# Substitutions in a minibinder against an Aerococcaceae iron chaperone

The target is an iron chaperone from Aerococcaceae, or possibly one domain of it.

Target sequence: MQAYIQELQNPIQAQQLQQIYDLIQTEFPKLEYAVKWNQPMFLDHGTYIIGFSVSKHYVNVAPEIATMEHFAAEIQARQYATTKNYLKLGATDTVDLDLIRRMIAFNIEEKKDYQKFWR

Starting binder sequence: MDLEEALRKLLELLEEYPGDDNAAQIAEIAKNNLRQVRRRIRRGGSSSLSIEQLKELEELLEVIREHIKSPDIKEQAAAVLEYVRDAIRERQ

Co-folded model of the target and the binder:
Amino acid sequence: MQAYIQELQNPIQAQQLQQIYDLIQTEFPKLEYAVKWNQPMFLDHGTYIIGFSVSKHYVNVAPEIATMEHFAAEIQARQYATTKNYLKLGATDTVDLDLIRRMIAFNIEEKKDYQKFWR
Amino acid sequence: MDLEEALRKLLELLEEYPGDDNAAQIAEIAKNNLRQVRRRIRRGGSSSLSIEQLKELEELLEVIREHIKSPDIKEQAAAVLEYVRDAIRERQ
């Protein structure tokens, strides 16, 4: 993950991802890091927990649709841009680390007995 | 038909996929990755793909077949898989 961040051209996006990576290292050290199809992602017992991508204007946070729906009211209250699959962090957005922490914890619990890679 | 044309047809089907479930994320990942692969093939031919790139593509096509419910997408992904597996065998 650190190597992925160091290669990013946009320093704001690199800092946003650094905050998230520091959270994961500190509070979820058992998550397994992988890069699949040019996307960094974190796994628990071989299942997808959360992944990331960058576009020109956004860091995309992909916690799966079920988690986007579970936290939908809170995401809306914070006025993040979204798709059904992504929480989108723009250049002026503050990274809500508490929300991301809770998304990760929710997915770990929901998928603790899960056998497939995605829900 | 060759690998590049098979990829083009798969991309056309994925562009029309409605994306209303978790398979929508898989479709987005697939479209982005397959566009990159197709661009590389168009510049340097299918031999420009390394065995590691081919194995990563094979995995993605298997994920598409498992998670995307469209029969047309599953069928076209299987067709692309045949070309990819042949290319892997040729490099071994």
């Amino acid at each position: 993950m650190q190597a992925y961040i160091q290669e990013l051209q946009n320093p704001i996006q690199a800092q946003q991802l650094q905050q998230i990576y520091d959270l994961i290292q500190t509070e979820f050290p058992k998550l397994e890091y992988a890069v699949k199809w040019n996307q960094p992602m974190f796994l628990d017992h071989g299942t997808y927990i959360i992944g990331f991508s960058v576009s020109k204007h956004y860091v995309n946070v992909a916690p799966e649709i079920a988690t986007m729906e579970h936290f939908a009211a809170e995401i809306q209250a914070r006025q993040y841009a979204t798709t059904k699959n992504y929480l989108k962090l723009g250049a002026t957005d503050t990274v809500d680390l508490d929300l991301i922490r809770r998304m990760i914890a929710f997915n770990i619990e929901e998928k603790k007995d899960y056998q497939k890679f995605w829900r | 038909m060759d690998l590049e044309e098979a990829l083009r047809k798969l991309l056309e089907l994925l562009e029309e996929y409605p994306g209303d479930d978790n398979a929508a994320q898989i479709a987005e990942i697939a479209k982005n990755n397959l566009r990159q692969v197709r661009r590389r093939i168009r510049r340097g031919g299918s031999s420009s793909l390394s065995i590691e790139q081919l194995k990563e593509l094979e995995e993605l096509l298997e994920v598409i077949r498992e998670h995307i419910k469209s029969p047309d997408i599953k069928e076209q992904a299987a067709a692309v898989l045949e070309y990819v597996r042949d290319a892997i065998r040729e490099r071994q």

All structures here are computed, and the effect of each substitution is inferred from those predictions rather than measured.

## Step 1: N22Q

N22Q is predicted to be favorable for binding. In the binder's second helix, Asn22 hydrogen-bonds to the backbone of target Ile65 and rests against target Arg119. Glutamine keeps both contacts and also packs against the target's Glu64 and Ile65, while binder Gln25 picks up target Tyr86. The extra methylene probably lets the same amide chemistry cover more surface. This design becomes the running best.

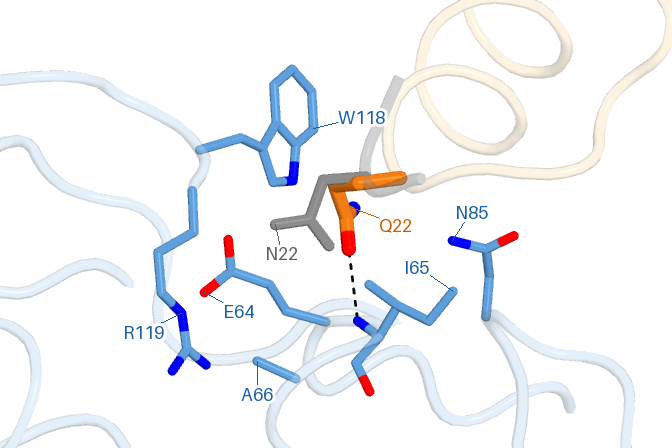
N22Q near target Glu64, Ile65 and Arg119, with the old side chain in gray, the new one in orange and target residues in blue. The close-ups each come from a single predicted structure, whose polar contacts are dashed; some don't hold up in repeat predictions, and the text doesn't count them.

## Step 2: I26Y

With I26Y in place, the binder's hold on the target is predicted to loosen. Ile26, a turn further along the second helix, packs against target Trp118. Tyrosine keeps that contact and adds hydrogen bonds to target Glu64 and the backbone of target Arg119. Elsewhere, binder Asp20 forms a salt bridge with target Lys84, and binder Asn33 a hydrogen bond with target Asn38. These gains don't explain the decline, though the ring may fit less comfortably than a compact branched chain. Ile26 stays.

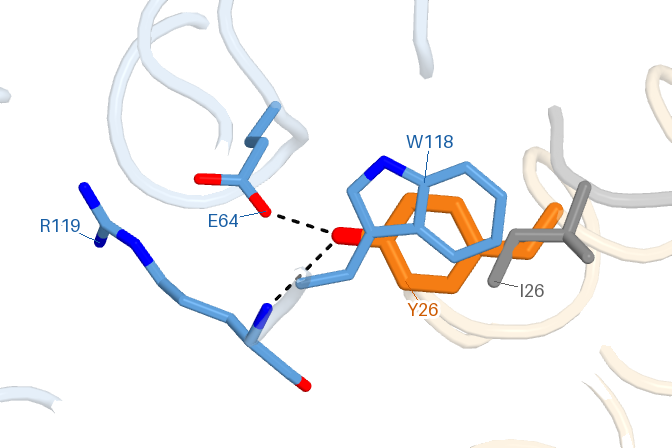
I26Y with target Glu64, Trp118 and Arg119.

## Step 3: E56S

E56S has essentially no effect on predicted binding. Glu56, in the binder's third helix, hydrogen-bonds to target Trp37 through its own backbone, while its side chain packs against that residue and bonds to its backbone. Serine retains only the bond made by the binder's backbone, which suggests that the side-chain contacts are dispensable. With nothing gained, the running best keeps Glu56.

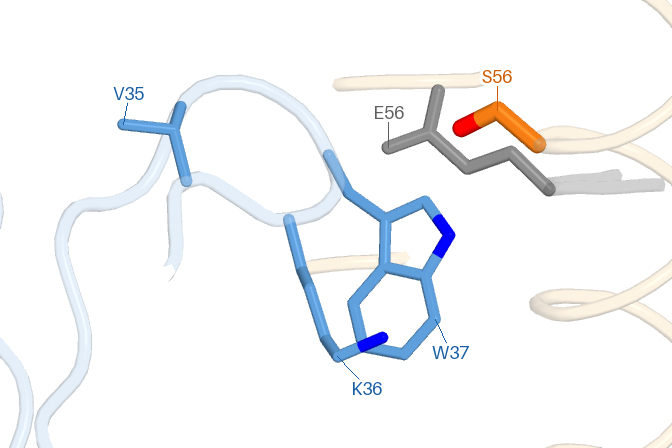
E56S beside target Val35, Lys36 and Trp37.

## Step 4: D20R

D20R comes out neutral for predicted binding. Asp20 lies in a binder loop and only grazes target Lys84. Arginine reverses the charge but merely brushes the target's Lys84 and Ile65, so the position is probably too peripheral for charge to matter much. The substitution is dropped.

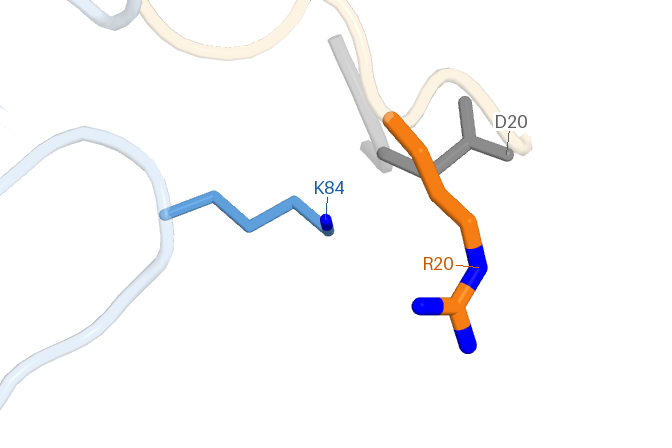
D20R and target Lys84.

## Step 5: L60F

Once L60F is present, the modelled grip on the target slackens. Leu60 in the third helix packs against target Trp37, and so does phenylalanine, but its neighbors suffer. Binder Glu56 loses its backbone hydrogen bond to Trp37, and binder Glu59 loses both its packing there and its salt bridge with target Lys36. The larger ring seems to disturb how this helix sits against the target's loop. Leu60 is retained.

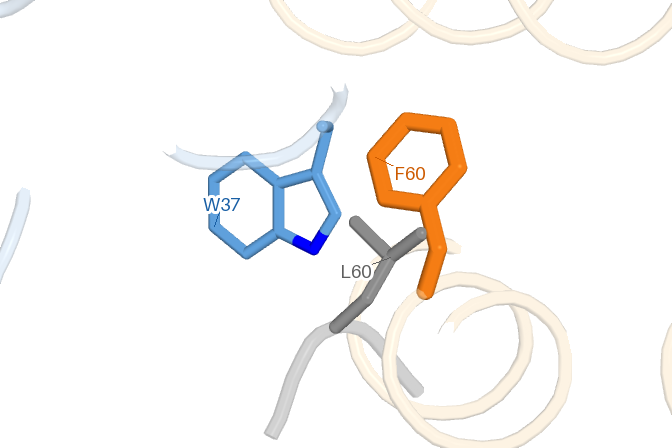
L60F next to target Trp37.

## Step 6: Q22W

Q22W sharply weakens predicted binding. Binder Gln22 lies against the target's Glu64, Ile65 and Arg119 and hydrogen-bonds to the Ile65 backbone. With tryptophan, the prediction finds no reliable placement for the binder, so there are no new contacts to interpret. A plausible reading is that a rigid indole cannot fit where a slim, flexible chain does. Gln22 stays.

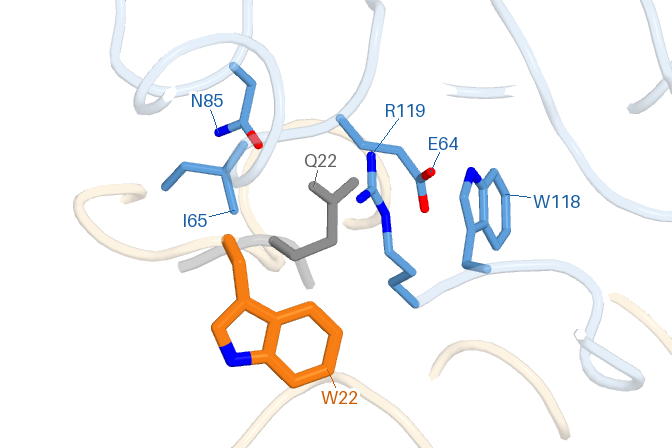
Q22W with target Glu64, Ile65, Trp118 and Arg119.

## Step 7: D20L

The predicted effect of D20L on binding is neutral. Where the binder's aspartate skims target Lys84, leucine makes only glancing contact with that residue and target Ile65. Acidic, basic and hydrophobic side chains all fare alike at this loop position, as expected at the fringe of an interface. The running best is unchanged.

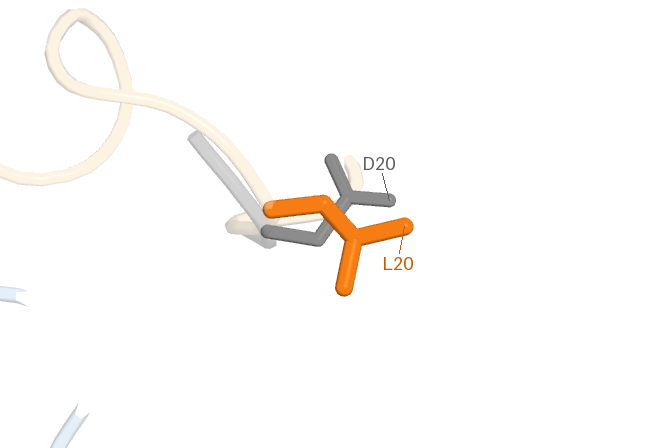
D20L, with no target residue close enough to be drawn.

## Step 8: I26F

With I26F, the binder is expected to hold the target less tightly. Phenylalanine keeps isoleucine's contact with target Trp118 and also reaches target Trp37. However, binder Glu56 loses its backbone hydrogen bond to Trp37, and binder His67 comes away from target Lys116. Both aromatics tried at position 26 do worse, so bulk is a likelier problem than tyrosine's hydroxyl. Ile26 remains.

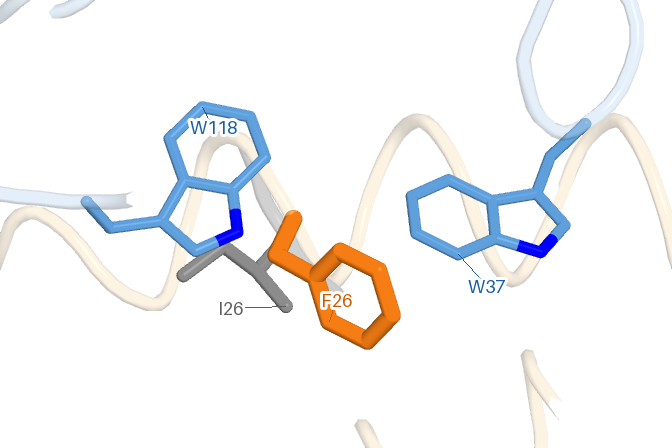
I26F with target Trp37 and Trp118.

## Step 9: Q25K

Q25K weakens predicted binding. From the second helix, Gln25 hydrogen-bonds to target Tyr48 and packs against target Asn85 and Tyr86. Lysine keeps the first two partners but loses Tyr86, and binder Gln22 gives up its contacts with target Glu64 and Ile65, including the hydrogen bond.

In exchange, Gln22 touches target Trp118 and binder Glu66 forms a salt bridge with target Lys116, which apparently does not compensate. A neutral amide seems to suit this polar, aromatic patch better than a positive charge, and Gln25 is kept.

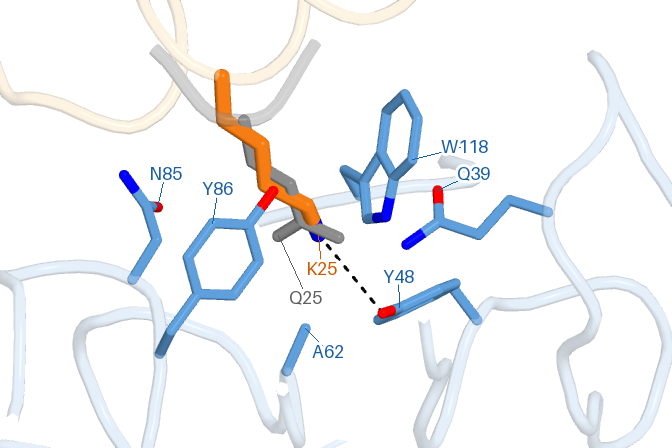
Q25K among target Tyr48, Asn85 and Tyr86.

## Step 10: E59R

E59R is unfavorable for binding in the prediction. Glu59 in the third helix forms a salt bridge with target Lys36 and packs against target Trp37. Arginine loses the bridge and makes only faint contact with the tryptophan. Putting a positive charge near a lysine is a likely cause, although the lost packing may also contribute. Glu59 stays.

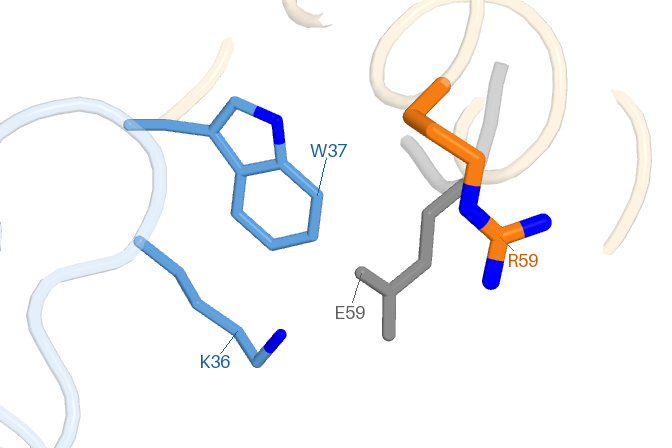
E59R near target Lys36 and Trp37.

## Step 11: N33Y

With N33Y present, the binder's hold is predicted to tighten. Asn33 in the second helix already touches target Trp37, and tyrosine has the same partner. The gain probably lies in the quality of that contact, since an aromatic ring offers the indole a broader, less polar face than a small amide does. The running best now carries N22Q/N33Y.

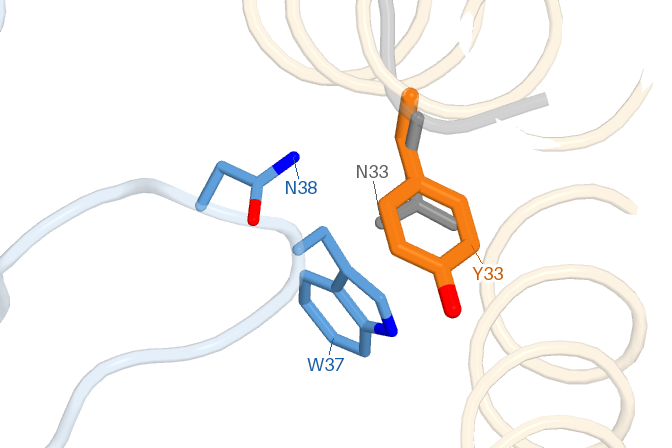
N33Y beside target Trp37 and Asn38.

## Step 12: A24Q

A24Q leaves predicted binding about where it was. Ala24 in the second helix only just reaches target Asn85, and the same is true of glutamine. The longer side chain finds no hydrogen-bond partner on the target and presumably remains mostly in solvent. It is not carried forward.

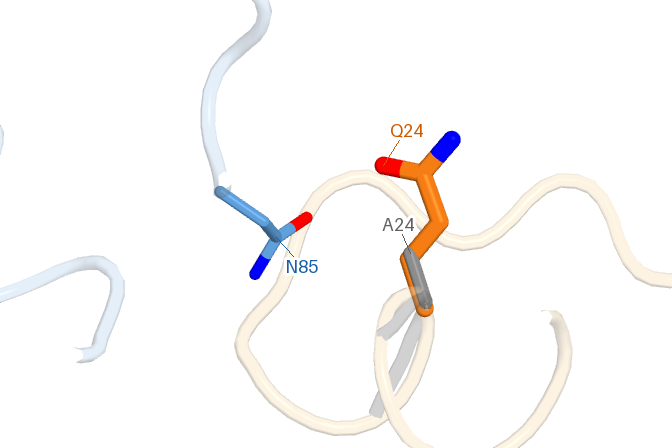
A24Q and target Asn85.

## Step 13: Q22K

Q22K is computed to be neutral for binding. In the current running best, Gln22 packs against the target's Glu64, Trp118 and Arg119 and hydrogen-bonds to the backbone of Ile65. Lysine packs against Arg119 alone and bonds to that residue's backbone instead. Binder Glu66 and His67 also lose their packing with target Lys116 and Trp118, respectively.

The contacts alone don't explain why this costs so little. Taken together, the variants suggest that position 22 suits a long, flexible polar chain, whichever stretch of backbone it reaches. Gln22 is retained.

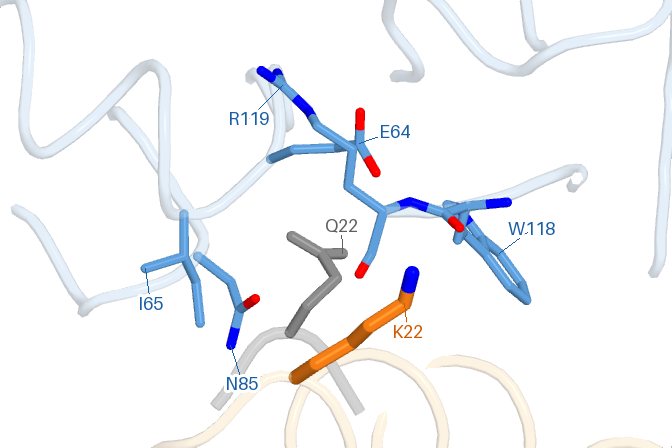
Q22K with target Glu64, Ile65, Trp118 and Arg119.

## Step 14: Y33E

With Y33E, the predicted hold on the target loosens dramatically. Glutamate still touches target Trp37, as the binder's tyrosine does, and even adds a hydrogen bond to target Asn38, but binder Val63 loses contact with Trp37. A carboxylate is costly to pull out of water and is probably a poor replacement for a ring against the indole. Tyr33 stays.

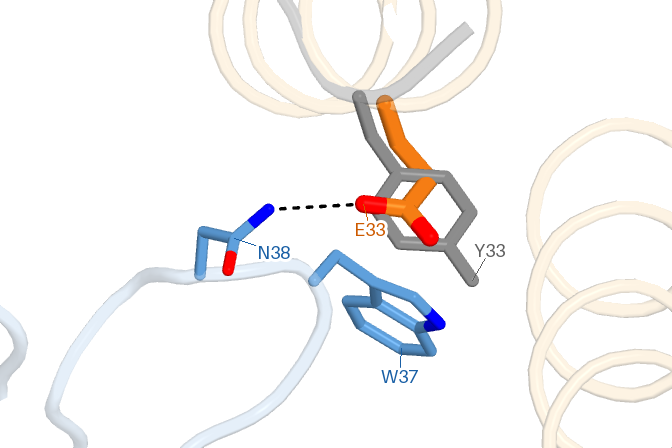
Y33E near target Trp37 and Asn38.

## Step 15: Y33F

Y33F makes no real difference to predicted binding. Phenylalanine at binder position 33 packs against target Trp37 just as tyrosine does. Because only the hydroxyl is removed, the result points to the ring as the useful part. The running best keeps tyrosine.

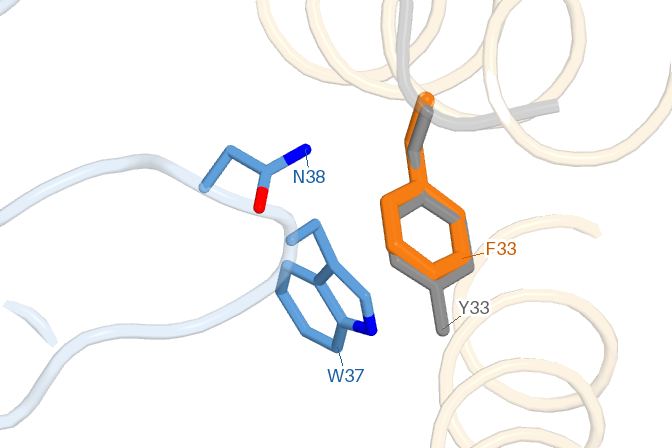
Y33F with target Trp37 and Asn38.

## Step 16: I29V

The modelled effect of I29V on binding is neutral. Ile29 in the second helix contacts the target's Trp37, Gln39 and Trp118. Valine, one carbon shorter, keeps Trp37 and Gln39 but no longer reaches Trp118. Other binder residues also cover that tryptophan, which may be why the trimming is tolerated. Ile29 remains.

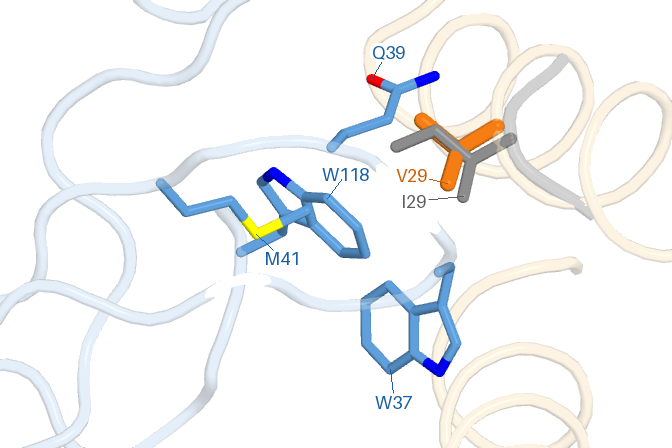
I29V among target Trp37, Gln39, Met41 and Trp118.

## Step 17: Y33W

With Y33W present, the binder's grip is expected to hold steady. Tryptophan preserves tyrosine's packing against target Trp37 and extends to target Asn38, with no clear benefit. All three aromatics perform similarly, so binder position 33 appears to want a ring and to have room for a large one. Tyr33 is kept.

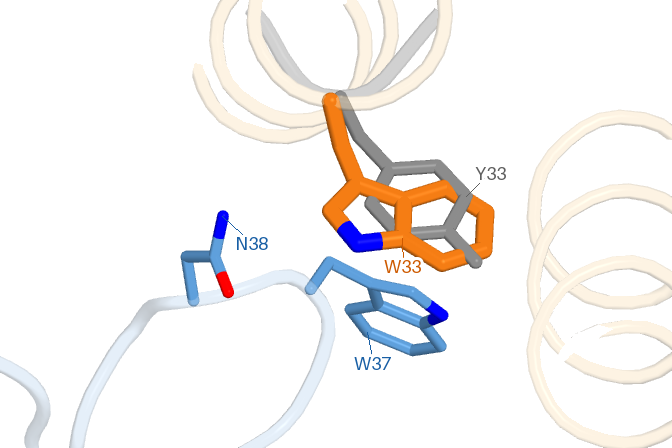
Y33W alongside target Trp37 and Asn38.

## Step 18: E66Q

E66Q has no appreciable effect on predicted binding. Glu66 in the third helix rests against target Lys116 without forming a salt bridge in the running best. Glutamine has a similar shape and makes the same contact, so the charge seems to contribute little in this arrangement. Glu66 stays.

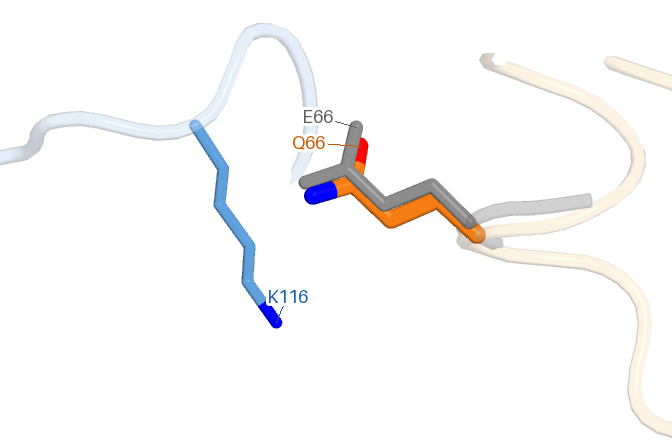
E66Q and target Lys116.

## Step 19: V63H

V63H is predicted to favor binding. Val63 in the third helix packs against the target's Trp37 and Trp118. Histidine keeps both and adds target Phe117, while binder Glu66 now forms a salt bridge with target Lys116. The flat imidazole plausibly suits this aromatic cluster and reaches further than valine, though its contribution cannot be separated from that of the new bridge. V63H joins the running best.

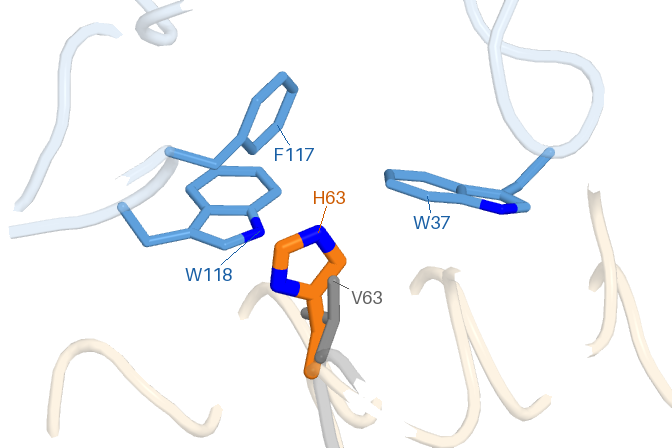
V63H with target Trp37, Phe117 and Trp118.

## The final design

The best design overall is N22Q/N33Y/V63H. It is predicted to bind far better than the starting design, and its interface is modelled with confidence.

Final binder sequence: MDLEEALRKLLELLEEYPGDDQAAQIAEIAKNYLRQVRRRIRRGGSSSLSIEQLKELEELLEHIREHIKSPDIKEQAAAVLEYVRDAIRERQ

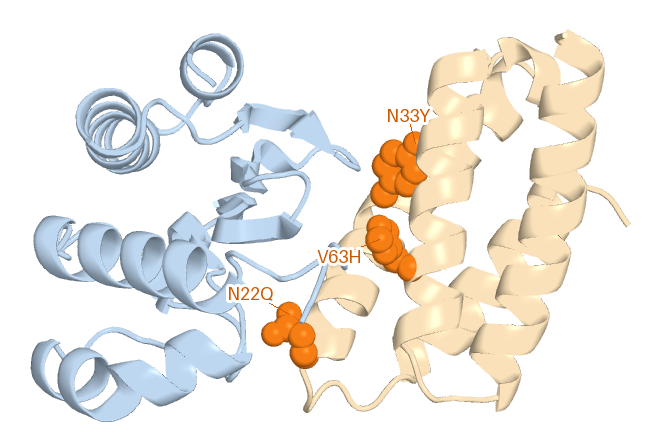
The whole final complex, with the target in pale blue, the binder in pale orange and the side chains that differ from the start as orange spheres.

## What this target wants from a binder

The predictions favor a binder that surrounds two of the target's loop tryptophans, Trp37 and Trp118, with its second and third helices. Rings do well at binder position 33, where tyrosine, phenylalanine or tryptophan lies against Trp37, and at 63, where histidine reaches both tryptophans and target Phe117. Aliphatic side chains suit the positions nearby: isoleucine at 26, isoleucine or valine at 29, and leucine at 60.

Around this core, the predictions favor a long, flexible polar residue at binder position 22, glutamine at 25 facing target Tyr48, and glutamate at 59 paired with target Lys36. Binder position 56 seems to contribute mainly through its backbone. Positions 20 and 24 tolerate the changes tried, as does 66, although it was tested only before its salt bridge with target Lys116 appeared.

The choices to avoid in the binder are aromatics at 26, phenylalanine at 60, lysine at 25, arginine at 59 and, above all, tryptophan at 22 or glutamate at 33. Extra hydrogen bonds do not rescue the tyrosine at 26 or the glutamate at 33, so the predictions appear to reward a good fit around the target's tryptophans more than added polar contacts.